# A minibinder at the surface of a PqqD family protein

The starting design is a 66-residue minibinder built from helices, loops and a short strand. Modelling finds no dependable placement for it on its target, a PqqD family protein from Alphaproteobacteria.

Target sequence: MIFPPETVFTRSPDPLTTEIDGDVVMMDLASSAYFNLDSIGAAIWARLETPTRFEDLCGELHARYDAPLDIIRRDVAALLADMLTHGLVRKEAT

Starting design: MSSEEEIEKYLQLLGLLLLKNGDSIREYFRPYSSRFREDDDDPFPPRIYEVPPEDFEEIVEKILNK

Folding the sequences together gives this model.
Amino acid sequence: MIFPPETVFTRSPDPLTTEIDGDVVMMDLASSAYFNLDSIGAAIWARLETPTRFEDLCGELHARYDAPLDIIRRDVAALLADMLTHGLVRKEAT
Amino acid sequence: MSSEEEIEKYLQLLGLLLLKNGDSIREYFRPYSSRFREDDDDPFPPRIYEVPPEDFEEIVEKILNK
Repeated sequence: MIFPPETVFTRSPDPLTTEIDGDVVMMDLASSAYFNLDSIGAAIWARLETPTRFEDLCGELHARYDAPLDIIRRDVAALLADMLTHGLVRKEAT
Repeated sequence: MSSEEEIEKYLQLLGLLLLKNGDSIREYFRPYSSRFREDDDDPFPPRIYEVPPEDFEEIVEKILNK
């Protein structure tokens, strides 16, 4: 799934988080479930401290990582969809 | 100390224990990946691992008993 380029994401304030060895470990207080984001997921989480457009997020990752932009868009969208499902990020109204 | 502060301290101590043991949290979370991947060196796709609380307690026990 791909989001419109102008879609704005930001962190949910609800999970408790800590960084372990470059990963982000999160705990959702409502469900008591734990989550781990690996290195690129941790970088995405860091960027979403500030509301960020999907297009800008993907562009910044493309500048940092040696992967085709189409792959970045697909894979970042999949991660964000998972994070939305778990309430870890918010999609701001456009 | 609030429950939230206790949980955050607990997670930080777990991170220190993993570092001391030379372990990666990813090895314990890998079975819970929504997108399984055999090669951890590949930076894409980024992964999120969800672990239910009872399973997380078992992971912690494995780490503590190592």

All structures and binding outcomes here are computational estimates, with no measurement behind them. Each variant is made from the reference, the best design so far, and compared with it. Residues belong to the binder unless identified as the target's.

## The strand and its approach loop

The first variant carries F44V and P46I, in the loop leading into the strand, and predicted binding is reduced. An aromatic ring and a backbone-restricting proline give way to branched side chains, but neither design docks reliably enough for contacts to explain the result.

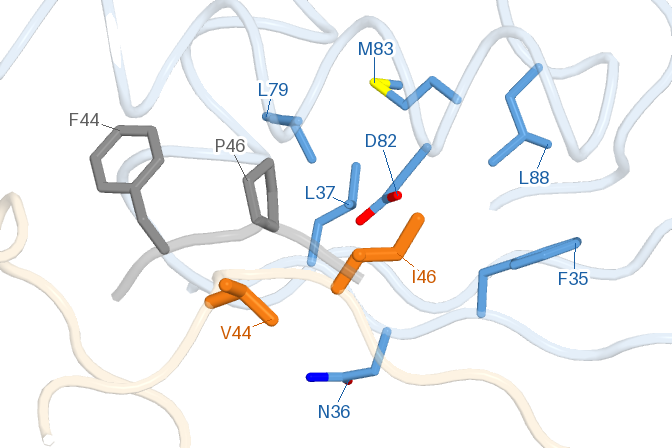
F44V and P46I near target Phe35, Leu37 and Leu79, with the old binder laid onto the new pose, old side chains in gray, new ones in orange and target residues in blue. These views use one predicted model apiece and draw its polar contacts as dashes; the text counts only contacts that most of the models share.

Combining L18A in the first helix with V51Y in the strand also reduces predicted binding. One hydrophobic side chain shrinks and another becomes aromatic. With the placement still uncertain, the cause is unknown.

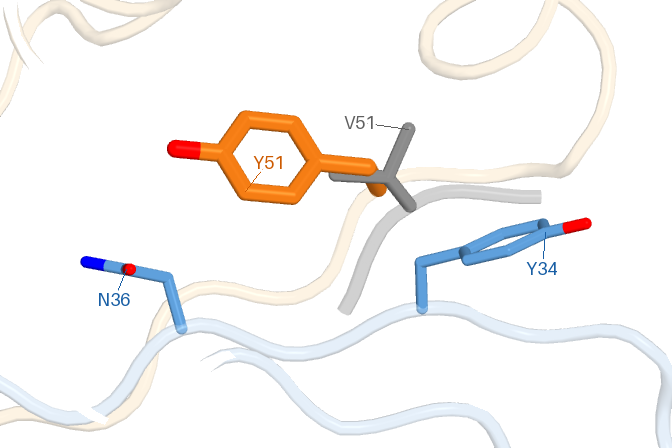
V51Y beside target Tyr34 and Asn36.

With P43I in the loop and V51P in the strand, predicted binding is again reduced. Proline lacks the amide hydrogen used in strand pairing, a possible liability at position 51, though there is no reliable pose to confirm this.

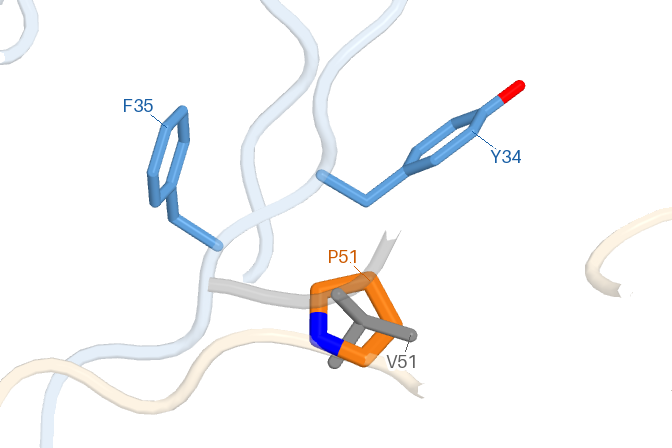
V51P beside target Tyr34 and Phe35.

The strand mutations Y49R and V51M improve predicted binding, and this variant becomes the reference. The binder now has a defined seat, with main-chain hydrogen bonds joining Arg49 to target Asn36 and Met51 to target Tyr34, as in paired strands. Because these are backbone bonds, they do not reveal which side chain helps.

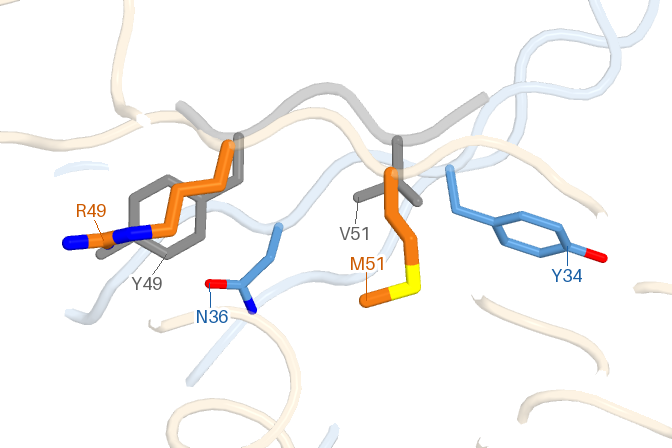
Y49R and V51M alongside target Tyr34 and Asn36.

## The first helix and the hydrophobic side of the strand

E6M and Y10F, both in the first helix, greatly improve predicted binding and are carried forward. Neither old residue had a lasting contact with the target. Met6 now lies against target Met27, Leu29, Ser32, Ala33 and Tyr34, and its backbone hydrogen-bonds to that tyrosine. Phe10 covers target Leu16, Thr17, Thr18, Val25, Met27 and Tyr34.

The binder also shifts: Glu4 and Ile7 leave target Leu16, Ser3 and Ile7 reach target Leu29, and Leu13 meets target Ile20. Shedding a charge and a hydroxyl probably makes the helix easier to bury against this largely nonpolar surface, although the two contributions cannot be separated.

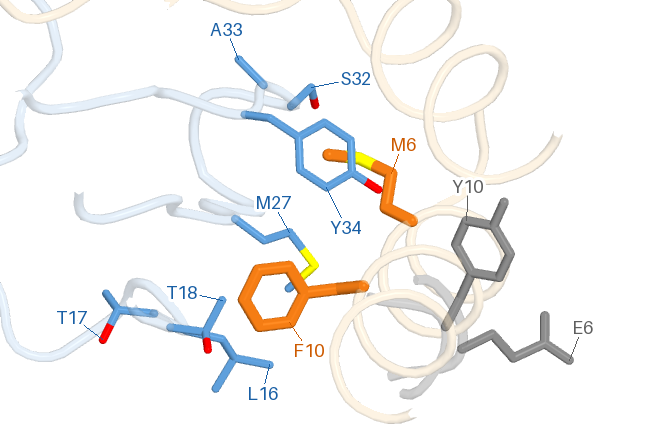
E6M and Y10F among target Leu16, Thr18, Met27 and Tyr34, with the old binder laid onto the new pose.

When E5A in the first helix accompanies I48T in the strand, predicted binding is sharply reduced. Glu5 only grazed target Tyr34, so alanine gives up little contact there. Ile48, however, nestled among target Phe35, Leu37, Leu79 and Met83, of which threonine retains only Leu37. A smaller, polar side chain seems a poor match for this hydrophobic patch.

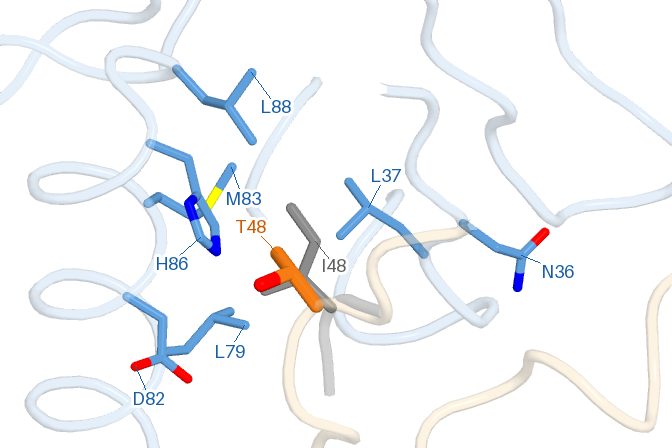
I48T near target Leu37, Leu79 and Met83.

The next variant pairs L14G in the first helix with I48L, and predicted binding is greatly reduced. Glycine loses the contact of Leu14 with target Thr18 and may loosen the helix. Leu48 keeps target Phe35, Leu37 and Met83, but trades target Leu79 for Asp82 and Leu88. Either the helix change or the altered branching could be responsible.

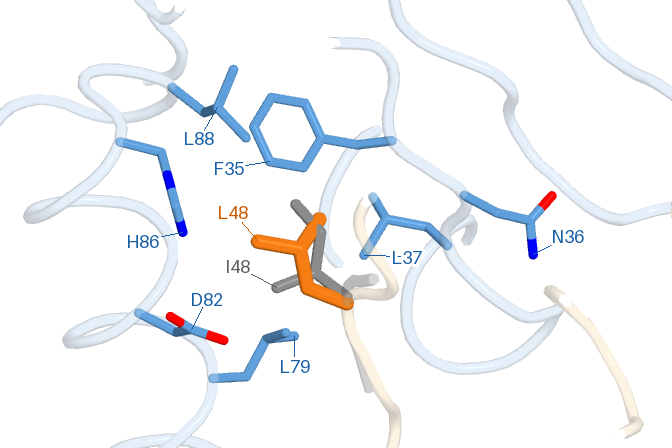
I48L near target Phe35, Leu37, Leu79, Asp82 and Leu88.

## Around the target's acidic turn

L17Y in the first helix and R35F in the long loop together reduce predicted binding substantially. Leu17 touched target Thr18 and Ile20; tyrosine keeps the latter and hydrogen-bonds to the backbone of target Asp21. Phe35 forfeits the salt bridge and hydrogen bond that Arg35 made with that aspartate. Although Arg26 gains a salt bridge to target Asp23, Phe29 leaves target Ile20, so poorer packing may contribute.

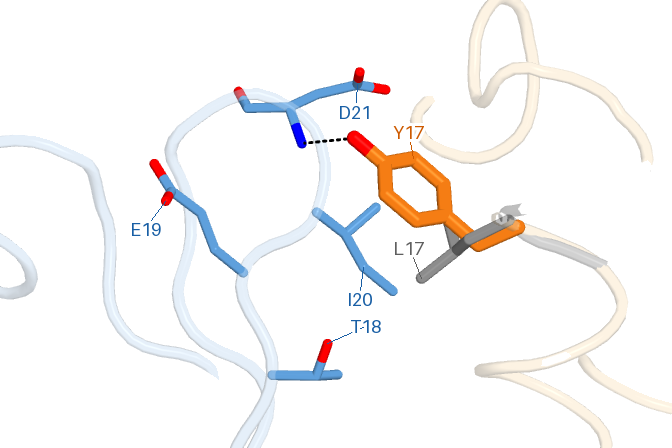
L17Y beside target Thr18, Ile20 and Asp21.

For L17E with the loop mutation G22W, predicted binding is likewise much reduced. Trp22 rests against target Ile20 and Asp21, where glycine hardly reached the isoleucine, but Glu17 merely brushes target Thr18 and Glu19. Replacing leucine with a carboxylate beside an acidic stretch plausibly costs more than the tryptophan adds.

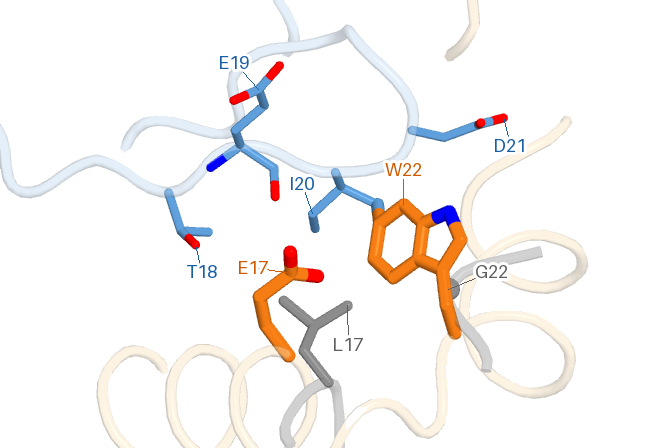
L17E and G22W near target Thr18, Glu19, Ile20 and Asp21.

R35P in the loop and R49Y in the strand greatly improve predicted binding, giving a new reference. Tyr49, the starting residue restored, keeps the main-chain bond to target Asn36 and adds packing against it. Arginine is therefore unnecessary for the strand pairing.

Pro35 gives up the arginine's bonds to target Asp21, but Arg37 now hydrogen-bonds to that residue's backbone, and Arg26 moves its salt bridge from target Asp21 to target Asp23. The binder's own Asp23 also ceases to crowd the like charge of target Asp21. The gain may come from the tyrosine, the rearranged charges or both.

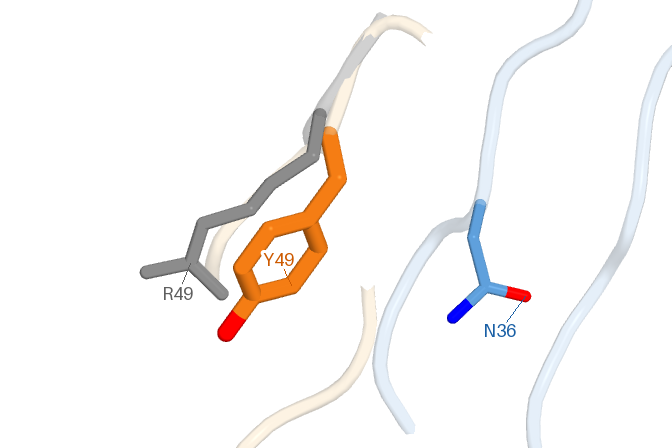
R49Y beside target Asn36.

## The loops and the interface rim

With D23K in a loop and E50I in the strand, predicted binding is strongly reduced. Position 23 has no persistent target contact in either form, and Ile50 touches target Ala33 and Phe35 just as glutamate did. The binder shifts, taking Ser3 off target Leu29 and Met6 off target Ala33, but the local contacts do not explain why.

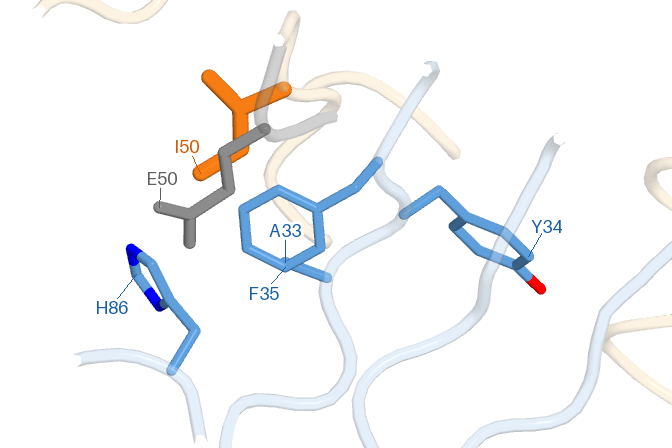
E50I near target Ala33, Phe35 and His86.

F44E and R47S, in the loop before the strand, reduce predicted binding by a large margin. Phe44 sat among target Ile40, Tyr65, Ala67 and Ile72; glutamate abandons them and lies near the negatively charged target Asp38. Ser47 preserves the main-chain pairing with that aspartate but loses a further hydrogen bond to it. Lost hydrophobic burial and charge repulsion are likely causes.

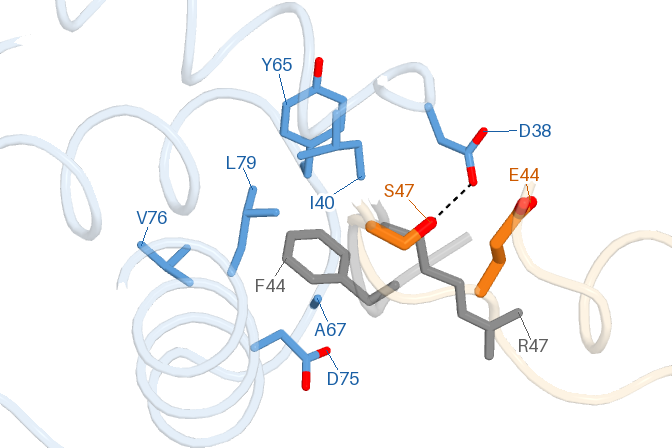
F44E and R47S near target Asp38, Ile40, Tyr65 and Ala67.

R26K in the second helix and D42E in the loop both conserve charge, and predicted binding is reduced. Lys26 retains the salt bridge to target Asp23 and adds one to target Asp21, while Arg37 loses its bonds to both. Glu42 drops the hydrogen bonds that Asp42 made with target Ser39. Side-chain length and shape appear to matter here as well as charge.

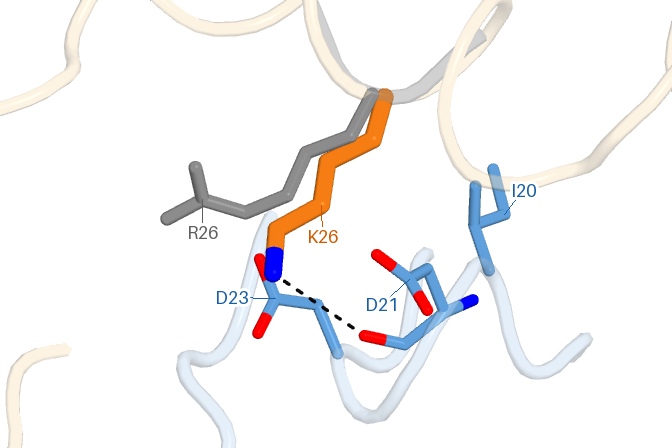
R26K beside target Ile20, Asp21 and Asp23.

Pairing the loop mutation P45K with E50I leaves predicted binding greatly reduced. Pro45 leaned on target Asp75, whereas lysine only skims target Asp38, Ile40 and Asp75. Ile50 again keeps the contacts of glutamate. Losing proline may relax the loop, but E50I is common to this loss and an earlier one, so it is also suspect.

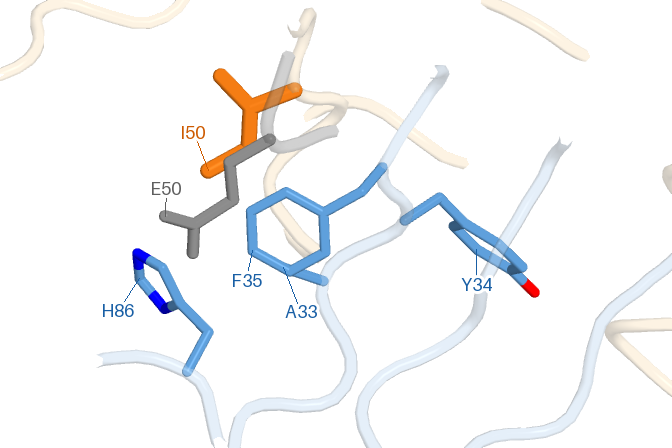
E50I beside target Ala33, Tyr34 and Phe35.

S2A near the amino terminus and F36L in the long loop reduce predicted binding sharply. Neither position holds a stable contact with the target, before or after. Arg37 loses its bonds to target Asp21 and Asp23, which suggests an indirect effect through loop shape.

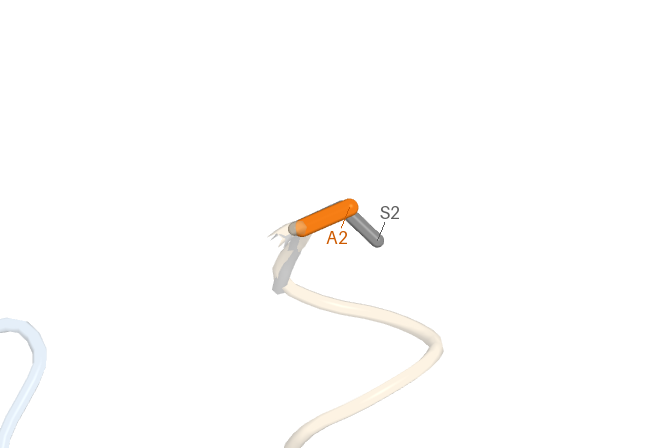
S2A, with no target residue close enough to be drawn.

When D23K is combined with E38P in the long loop, predicted binding is greatly reduced. Neither old residue engaged the target steadily; Lys23 still does not, and Pro38 only grazes target Arg74. The pose changes and Met6 loses target Met27 and Leu29. Proline may redirect the loop, although both variants containing D23K show a shifted binder.

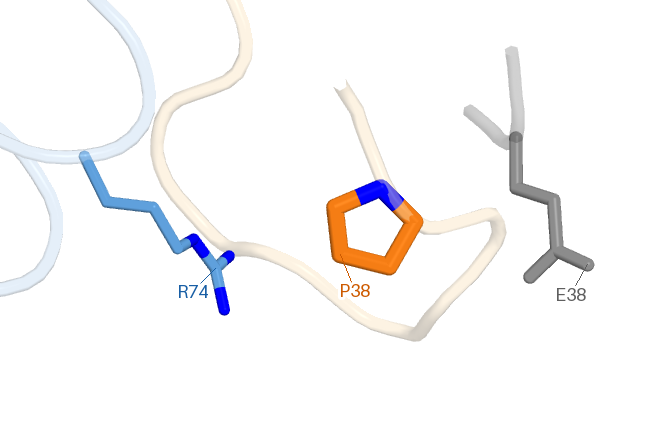
E38P near target Arg74, with the old binder laid onto the new pose.

## The interface as a whole

The best design carries E6M, Y10F, R35P and V51M, with position 49 returned to tyrosine. Its predicted binding is greatly improved over the start, and its interface is modelled with confidence.

Final design: MSSEEMIEKFLQLLGLLLLKNGDSIREYFRPYSSPFREDDDDPFPPRIYEMPPEDFEEIVEKILNK

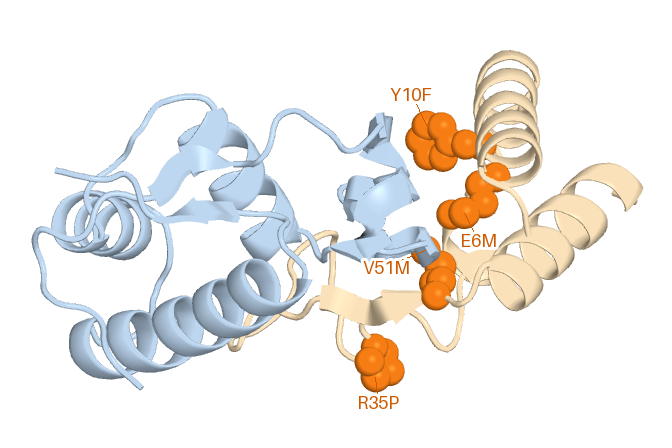
The final complex, with the target in pale blue, the binder in pale orange and side chains that differ from the start as orange spheres.

The predictions favor a nonpolar face on the first helix, with Met6 and Phe10 over target Met27 and Tyr34, and leucines 13, 14 and 17 along target Thr18 and Ile20. They also favor a strand paired through the backbones of Tyr49 and Met51 to target Asn36 and Tyr34, with hydrophobic Ile48 reaching target Phe35, Leu37 and Leu79. In the preceding loop, the preferred residues are aromatic Phe44 near target Ile40, rigid Pro45, and short, hydrogen-bonding Asp42 at target Ser39. Arg26 and Arg37 complement the target's acidic turn.

Because the mutations come in pairs, these individual preferences remain inferences. The predictions argue against small or polar replacements at the hydrophobic contacts, and against new carboxylates near the target's acidic residues. They also suggest caution in changing the binder's Asp23, Phe36 or Glu50, whose direct contacts may understate their role in positioning the interface.